# Mutating a nanobody against a Holdemanella DUF3168 protein

The target is a DUF3168 domain-containing protein from Holdemanella.

Target sequence: MISESIYELLGQALDKKYDTYYLDQAPDDADCPYIQMYSIYDSPSQFKDCESGSFNLDVHVWHYRLDKRKEVANIMDDILRIAKQLKIEGHSVMCLCDGRRILVDNSTSTTYLHGVITLNFKYI

Starting nanobody, numbered sequentially rather than by an antibody scheme: QVQLVESGGGLVQAGGSLRLSCAASGFIFSPKYSAWYRQAPGKEREWVAAIRGRDDSTKYADSVKGRFTISRDNAKNTVYLQMNSLKPEDTAVYYCYVRGFYQYWGQGTQVTVSA

The predicted pose of the binder on its target:
């Protein structure tokens, strides 16, 4: 699946620069900031001659330092930049940002900054 | 598929040395964290040593400080544990752990230190 290849390449590329985790596999004592990649949630289209499609991916950034909003924003910018540079042999890939936000998360005993950037990938 | 393949275990007399290797088969981009754990019969798995991918900084459990050295060779995707001055209480199955985008565990290699 091309979408799985894009997902894998993005995760590995981000992990070269940031602590990046598949789904909820971050350890309880993970150093911040860290990136968390969620599941893909669209299906590819099919054509007779080739596979093309589109999918969305939410990429999460967590930081325990509430005074680091600018750092979280910069990491989300970097996520988009790295995502736009991905190359899959034999395919044309495009990435757009469908939205981003930074919130304060109080759902645990530790208060976090929580950035979310939604990426849309299209491939042909 | 990425697999960790451990080697270098075996039987050694107290005071001896062994060098464990953990090689990645497949493709792992620059892991952020690599570690060795061990599990003796009837005990819980315990952390032994770790090396961070970013700056090669190392940490050791108190029980092995000064005797064990963790290192890595990024060109070979391999992590090493040099074990010197081995004691019978070091007898355990030793597991390699590598954290990148996914978490990976090796199958374990037996180290037995006879008195």
């Amino acid at each position: 699946m091309i979408s799985e290849s894009i997902y894998e390449l993005l995760g590995q590329a981000l992990d070269k620069k940031y602590d990046t985790y598949y789904l909820d596999q971050a350890p309880d004592d993970a150093d911040c900031p860290y990136i968390q990649m969620y599941s893909i949630y669209d299906s590819p289209s099919q054509f007779k001659d080739c596979e093309s499609g589109s999918f969305n991916l939410d990429v999460h950034v967590w930081h325990y330092r509430l005074d680091k909003r600018k750092e979280v924003a910069n990491i989300m910018d970097d996520i988009l930049r790295i995502a736009k540079q991905l190359k899959i042999e034999g395919h044309s890939v495009m990435c757009l940002c469908d939205g981003r936000r930074i919130l304060v998360d109080n759902s645990t005993s530790t208060t976090y900054l929580h950035g979310v950037i939604t990426l849309n990938f299209k491939y042909i | 598929q990425v697999q960790l393949v451990e080697s270098g275990g075996g039987l050694v007399q107290a005071g001896g040395s062994l060098r464990l290797s953990c090689a990645a088969s497949g493709f792992i981009f620059s892991p952020k964290y690599s570690a060795w754990y061990r599990q003796a019969p009837g005990k819980e798995r315990e952390w032994v040593a770790a090396i961070r991918g970013r700056d090669d900084s190392t940490k050791y459990a108190d029980s092995v400080k000064g005797r064990f050295t963790i290192s890595r060779d990024n060109a070979k995707n391999t992590v090493y544990l040099q074990m010197n001055s081995l004691k019978p209480e070091d007898t355990a199955v030793y597991y390699c752990y590598v954290r990148g985008f996914y978490q990976y565990w090796g199958q374990g290699t037996q180290v037995t230190v006879s008195a």

Every structure and binding outcome described here is a computational prediction, and none comes from an experiment.

## The CDR loops around target Gln12, Tyr22 and Asp31

The first variant puts tyrosine in place of the nanobody's Phe29 in CDR1, histidine in place of Arg52 in CDR2 and tyrosine in place of Gln103 in CDR3. It is predicted to bind worse than the starting design, which remains the template, the best design so far. There, Phe29 rests against target Gln12, Arg52 forms a salt bridge with target Asp31, and Gln103 grazes target Gln25. The variant cannot be placed reliably, but a shorter, mostly uncharged histidine would probably sacrifice the salt bridge.

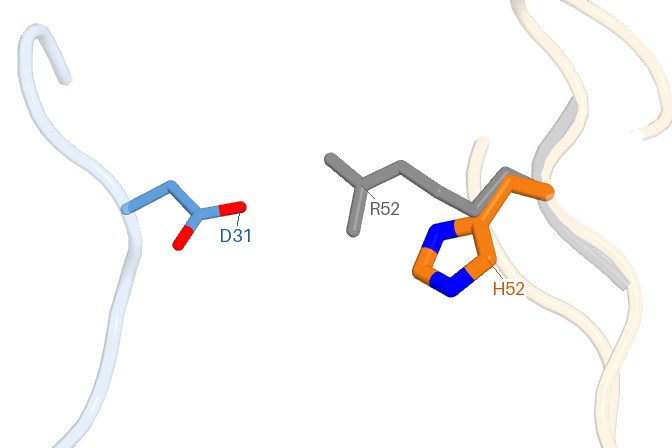
Histidine in place of Arg52 near target Asp31, overlaid on the template's pose, with the old side chain gray, the new one orange and the target blue. Here and below, any dashes link polar atoms that lie close in one sampled model; the text follows the consensus of the predictions, so the two can differ.

Tyrosine in place of Phe29, paired with phenylalanine in place of Tyr102 in CDR3, is predicted to be deleterious. One ring gains a hydroxyl and the other loses one. The template's Tyr102 lies against target Tyr22 and hydrogen-bonds to target Glu8, a bond that a phenylalanine side chain cannot make. With no dependable model of the new complex, either mutation could be responsible.

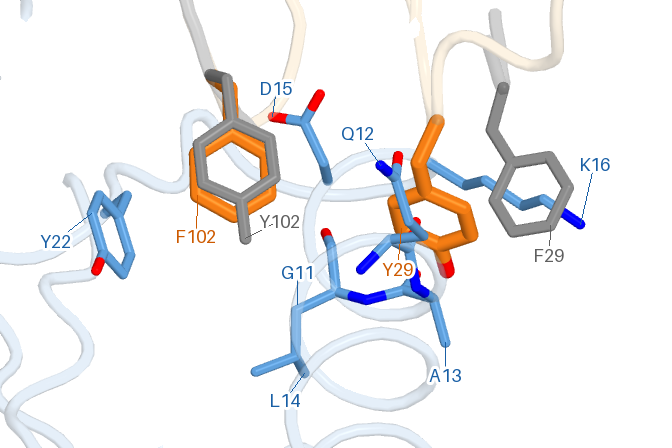
Tyrosine in place of Phe29 and phenylalanine in place of Tyr102, overlaid on the template's pose near target Gln12 and Tyr22.

Within CDR3, valine in place of Gly100 and glycine in place of Tyr102 are expected to reduce affinity. Gly100 just reaches target Thr20, so a branched side chain might crowd that spot, while glycine at 102 could loosen the loop. The variant's own contacts are uncertain.

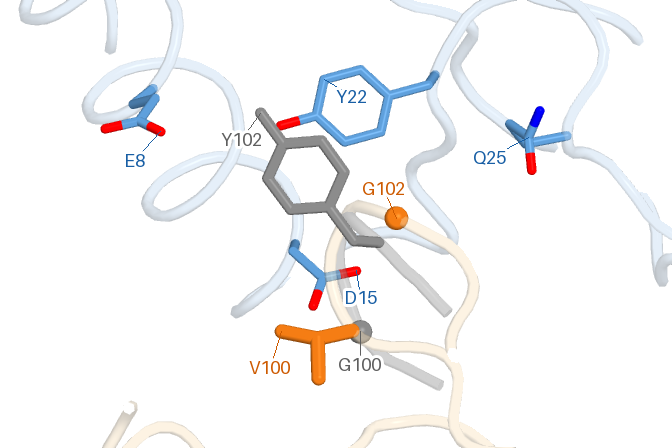
Valine in place of Gly100 and glycine in place of Tyr102, with target Glu8, Asp15, Tyr22 and Gln25.

With lysine in place of Arg99, leucine in place of Phe101 and serine in place of Tyr102, the nanobody is predicted to bind worse. Arg99 only brushes target Pro27, but Phe101 nestles among target Gly11, Thr20, Tyr21, Tyr22 and Met37. No clear binding mode emerges, and the loss cannot be pinned on any one of these CDR3 mutations.

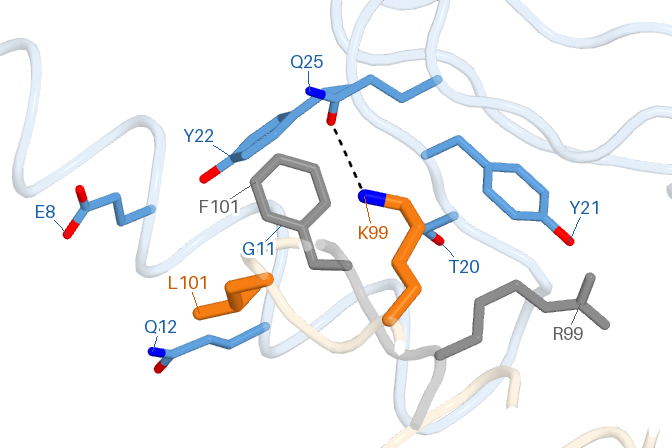
Leucine in place of Phe101 and lysine in place of Arg99, with target Gly11, Thr20, Tyr21, Tyr22 and Gln25.

## CDR1 and CDR3 along the target helix at Asp15 and Lys16

Threonine in place of Ile28 and leucine in place of Phe29, both in CDR1, are predicted to be strongly beneficial. Ile28 has no lasting contact, whereas Thr28 makes a backbone-to-backbone hydrogen bond with target Lys16. Leu29 gives up the old contact with target Gln12, and the nanobody shifts. Its Phe27 now leans on target Lys16, Lys32 bonds to the backbone of target Tyr18, and the Gly53 backbone bonds to target Asp31.

Since the gains come through backbone and other residues, the pair probably acts by letting the loop seat differently, though their shares cannot be separated. This variant becomes the template.

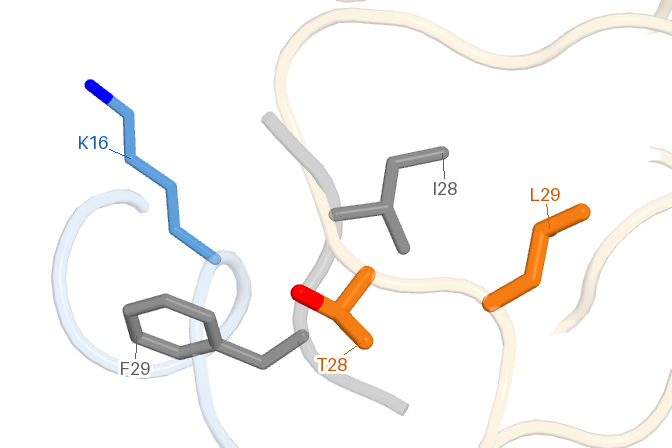
Threonine in place of Ile28 and leucine in place of Phe29 near target Lys16, with the old binder overlaid on the new pose.

Serine in place of Gly100 and lysine in place of Tyr104, in CDR3, are predicted to be very damaging. Gly100 now skims target Asp15, Asp19, Thr20 and Tyr21, where even a small side chain may be awkward. Tyr104 hydrogen-bonds to the same Asp15. Lysine could in principle pair with that acid, but there is no trustworthy pose to show it doing so.

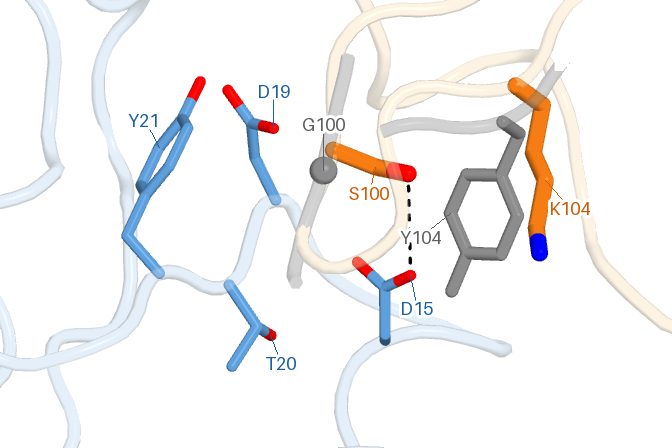
Serine in place of Gly100 and lysine in place of Tyr104, with target Asp15, Asp19, Thr20 and Tyr21.

A variant with asparagine in place of Arg52, serine in place of Phe101 and threonine in place of Tyr102 is predicted to bind far worse. In the template, Arg52 forms salt bridges with target Asp29 and Asp31, and Tyr102 bonds to target Glu8 and Gln12. Phe101 fits between the target's helix and its Thr20 to Tyr22 stretch. The new arrangement is unresolved, but serine could hardly fill that space, and asparagine has no charge to offer the acids.

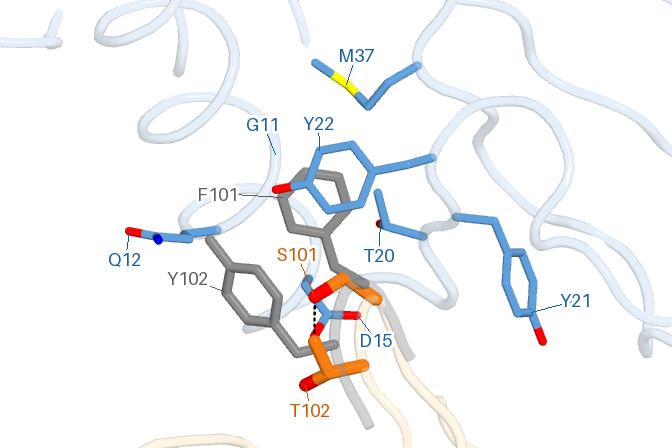
Serine in place of Phe101 and threonine in place of Tyr102, with target Gln12, Asp15, Tyr22 and Met37.

Asparagine in place of Lys32 in CDR1, together with leucine in place of Phe101, is expected to reduce affinity sharply. Lys32 suits the end of the target helix, forming a salt bridge with Asp15 and donating hydrogen bonds to the backbone of target Asp15 and Tyr18. Asparagine lacks both the reach and the charge, which may matter more than the smaller hydrophobe at 101, although the complex is too uncertain to tell.

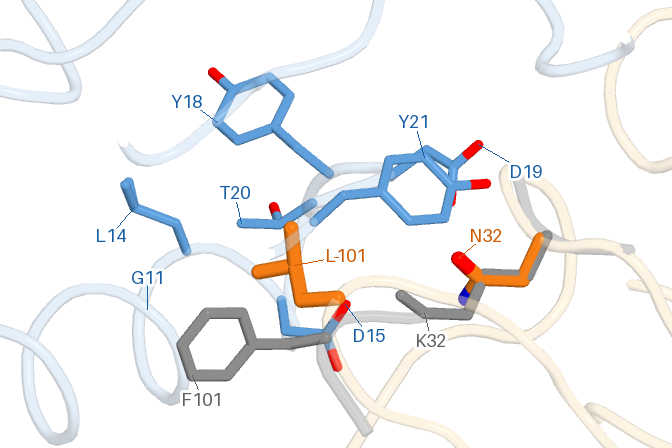
Asparagine in place of Lys32 and leucine in place of Phe101, overlaid on the template's pose near target Asp15, Tyr18 and Thr20.

## From the target helix to the loop at Asp29 and Asp31

Glutamate in place of Phe27, lysine in place of Arg52 and methionine in place of Arg99, one in each CDR, are predicted to be highly deleterious. The template's Arg99 lies along target Tyr21 and Pro27 and pairs with target Asp29. Methionine cannot supply that charge, lysine offers fewer hydrogen bonds than Arg52, and glutamate removes the ring against target Lys16. Without a settled pose, all three remain suspects.

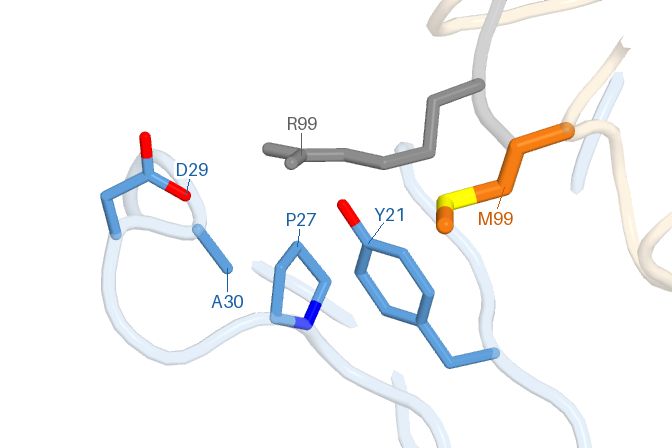
Methionine in place of Arg99, with target Tyr21, Pro27, Asp29 and Ala30.

Next come phenylalanine in place of Leu29, threonine in place of Ser34 in CDR1 and serine in place of Gly100, a combination predicted to bind much worse. Positions 29 and 34 have no persistent contact before or after, and Ser100 only grazes target Asp15 and Thr20. Elsewhere, Phe27 leaves target Lys16, Gly53 loses its bond to target Asp31, and Arg99 trades its salt bridge with target Asp29 for a bond to the backbone of target Gln25. This suggests an indirect effect through loop shape.

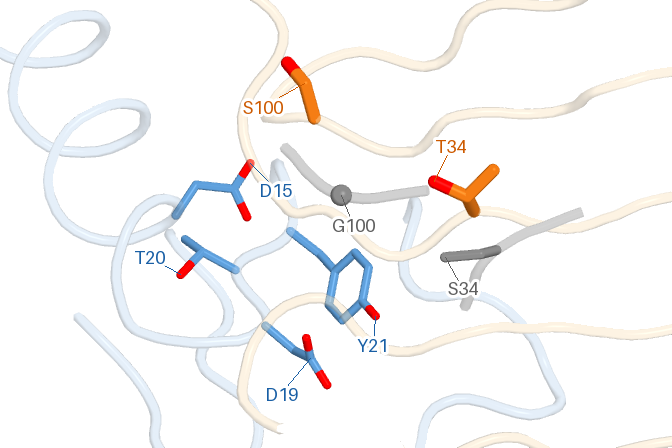
Serine in place of Gly100 and threonine in place of Ser34, with target Asp15, Asp19, Thr20 and Tyr21.

Leucine in place of Arg54 in CDR2, leucine in place of Phe101 and isoleucine in place of Tyr102 are predicted to be neutral together, and the template stays. Leu101 loses touch with target Tyr7 and Glu8 but keeps the remaining packing and the backbone-mediated bonds to target Asp15 and Thr20. Leu54 only brushes the target loop around Asp31 that Arg54 engages, and Ile102 makes no regular contact. Apparently an aliphatic side chain can serve at 101, and the contacts of Tyr102 are dispensable.

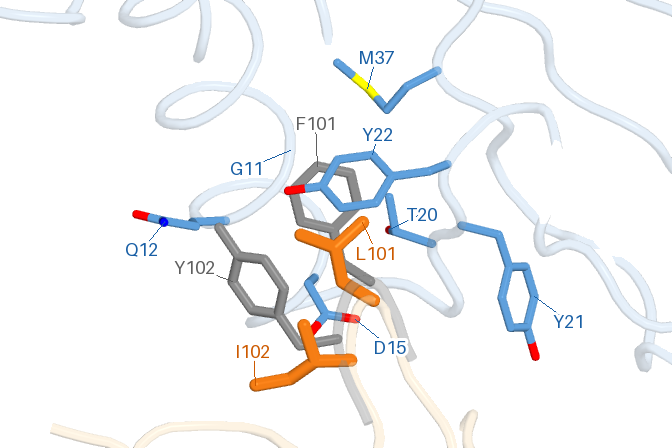
Leucine in place of Phe101 and isoleucine in place of Tyr102, with target Gln12, Asp15, Thr20 and Tyr22.

Isoleucine in place of Thr28, leucine in place of Lys32 and serine in place of Gly100 are predicted to be severely damaging. No reliable complex results. Leucine cannot reproduce the polar bonds of Lys32 to target Asp15 and Tyr18, and the other mutations may disturb the backbone's approach to target Lys16 and Thr20.

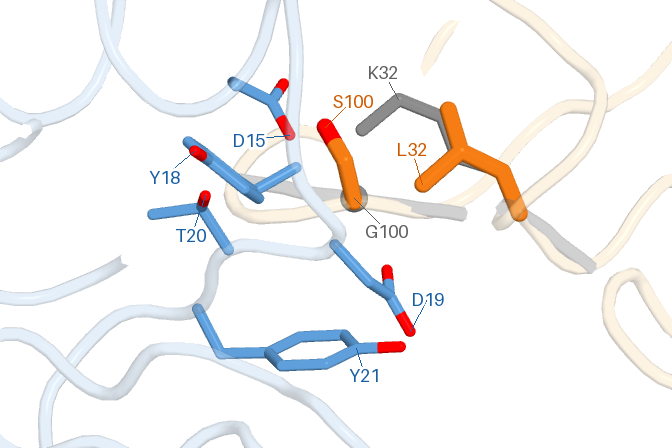
Leucine in place of Lys32 and serine in place of Gly100, overlaid on the template's pose near target Asp15, Tyr18 and Thr20.

With lysine in place of Phe27, histidine in place of Arg52 and isoleucine in place of Tyr104, the nanobody is predicted to bind far worse. Its position on the target is unclear. In the template's geometry, Lys27 would meet a like charge at target Lys16, His52 would be a weaker partner for target Asp29 and Asp31, and Ile104 would have no hydroxyl for target Asp15.

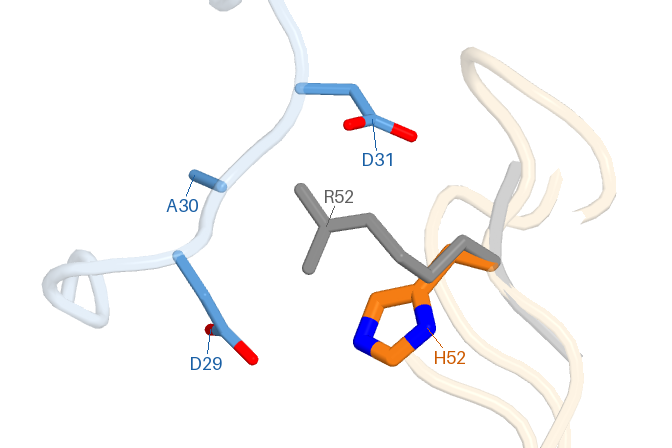
Histidine in place of Arg52, overlaid on the template's pose near target Asp29, Ala30 and Asp31.

Tryptophan in place of Phe27 and arginine in place of Gly100 are expected to reduce affinity greatly. Arginine might seem a match for nearby target Asp15 and Asp19, but it probably needs more room than this position allows. The larger ring beside target Lys16 could also contribute, and the model is too uncertain to distinguish the two.

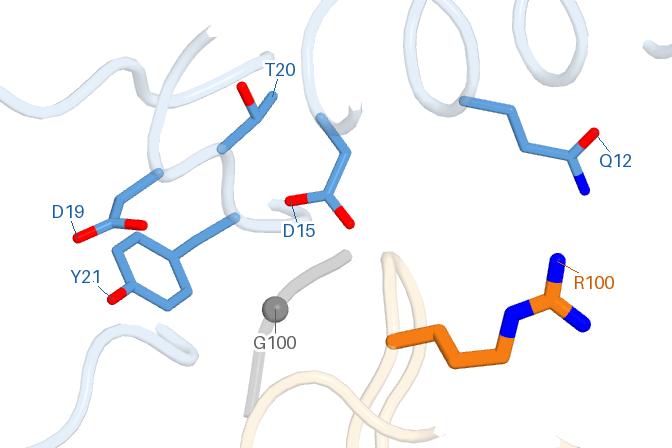
Arginine in place of Gly100, with target Gln12, Asp15, Asp19, Thr20 and Tyr21.

## CDR2 and the flanks of the nanobody's Phe101

Threonine in place of Ser34, glycine in place of Asp56 in CDR2 and threonine in place of Tyr102 are predicted to be advantageous. The tyrosine's contacts with target Glu8, Gln12 and Tyr22 give way to a bond from the Thr102 backbone to target Asp15. Positions 34 and 56 still make no sustained contact, yet Arg54 gains a salt bridge with target Glu71, and Asp55 takes over from Gly53 in bonding through its backbone to target Asp31. Tyr104 loses its bond to target Asp15.

Glycine may help CDR2 settle against an acidic surface by adding flexibility and removing a negative charge, but no mutation is isolated here. All three pass into the new template.

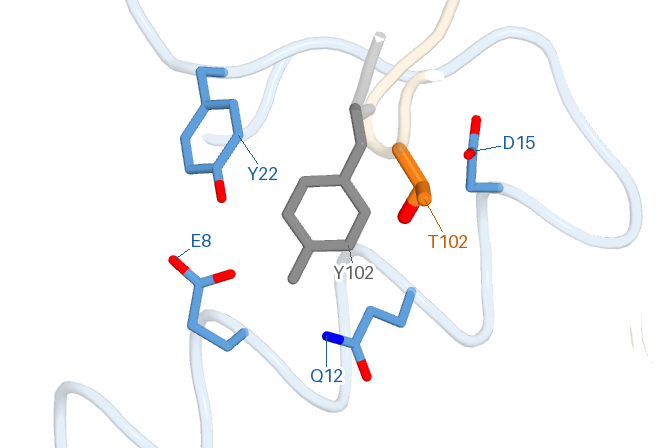
Threonine in place of Tyr102, with target Glu8, Gln12, Asp15 and Tyr22.

Glycine in place of Pro31 in CDR1, tyrosine in place of Arg52 and arginine in place of Thr102 are predicted to be strongly deleterious. In the template, Pro31 rests on target Tyr18, Arg52 bonds to the backbone of target Asp29, and Thr102 bonds to target Asp15. The variant has no convincing pose, though a slacker CDR1 and the loss of positive charge beside the acidic loop are plausible causes.

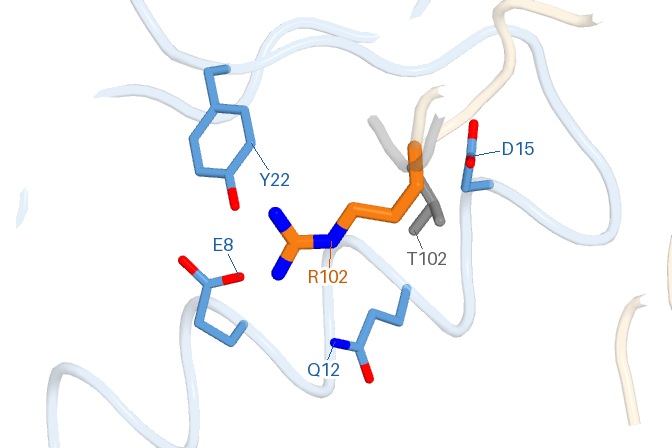
Arginine in place of Thr102, overlaid on the template's pose near target Glu8, Gln12, Asp15 and Tyr22.

A variant carrying phenylalanine in place of Tyr33 in CDR1, glutamate in place of Asp55 and glycine in place of Arg99 is predicted to bind much worse. Gly99 keeps none of the arginine's contacts with target Tyr21, Pro27 and Asp29, and Glu55 hardly reaches target Asp31. Neither ring at 33 holds the target. Pro31 slides from target Tyr18 to Asp19, while Arg52 picks up a bond to target Tyr21 and a salt bridge with target Asp29, apparently without making up the loss.

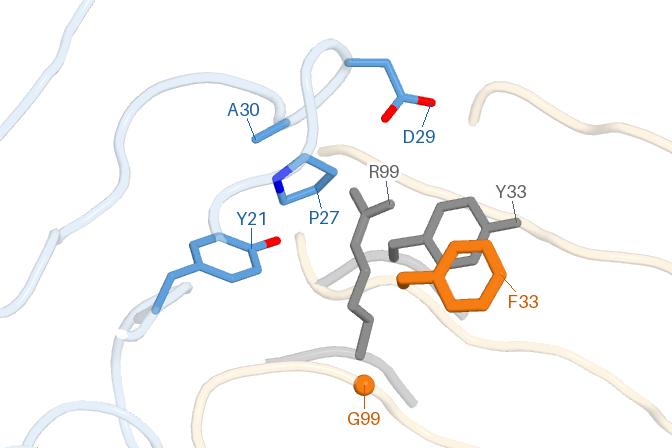
Glycine in place of Arg99 and phenylalanine in place of Tyr33, with target Tyr21, Pro27, Asp29 and Ala30.

Glycine in place of Leu29, serine in place of Gly100 and serine in place of Gln103 are expected to reduce affinity steeply. Neither Leu29 nor Gln103 has a stable target contact, and the variant cannot be positioned with confidence, so contacts explain little. A side chain at 100, close to target Asp15 and Thr20, is again a possible cause.

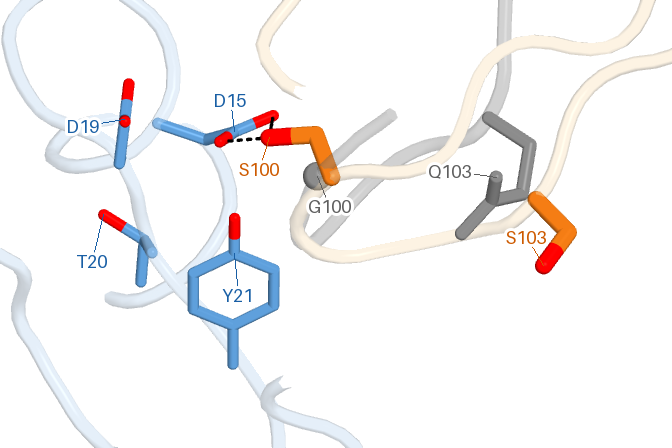
Serine in place of both Gly100 and Gln103, with target Asp15, Asp19, Thr20 and Tyr21.

## The interface as a whole

The best design carries threonine in place of Ile28, Ser34 and Tyr102, leucine in place of Phe29 and glycine in place of Asp56. It is predicted to bind far better than the starting nanobody, with moderate confidence in the modelled interface.

Its sequence: QVQLVESGGGLVQAGGSLRLSCAASGFTLSPKYTAWYRQAPGKEREWVAAIRGRDGSTKYADSVKGRFTISRDNAKNTVYLQMNSLKPEDTAVYYCYVRGFTQYWGQGTQVTVSA

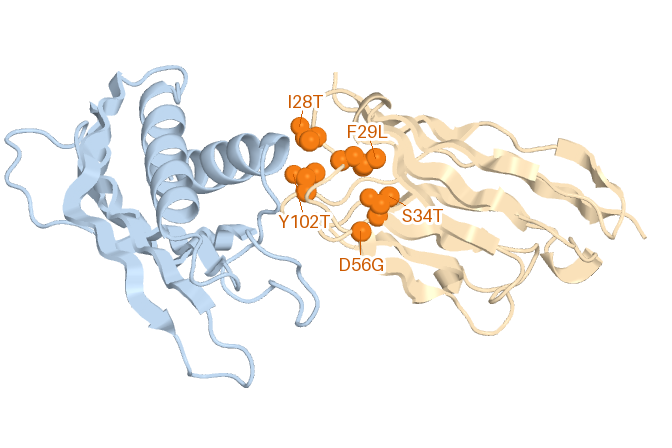
The whole final complex, with the target pale blue, the binder pale orange and the side chains that differ from the start as orange spheres.

The predictions favor a sizeable hydrophobic side chain at binder position 101, lodged between the target's helix and its Thr20 to Tyr22 stretch. Phenylalanine fills this role, and leucine is tolerated in one combination. Position 102 needs no ring, as threonine there bonds through its backbone. In CDR1, the favored arrangement has Thr28 with Leu29, an aromatic Phe27 against target Lys16, Pro31 on target Tyr18 and a long, positive Lys32 at target Asp15. Arginines at 52 and 99 suit the acidic target loop around Asp29, while Arg54 reaches target Glu71 but appears replaceable in an earlier template.

The predictions argue against replacing the binder's Lys32, Arg52 or Arg99, putting a charge at 27, making 101 small and polar, or adding any side chain at Gly100. Each of these appears only alongside other mutations, so the cautions rest on recurring patterns and on chemistry rather than on isolated effects.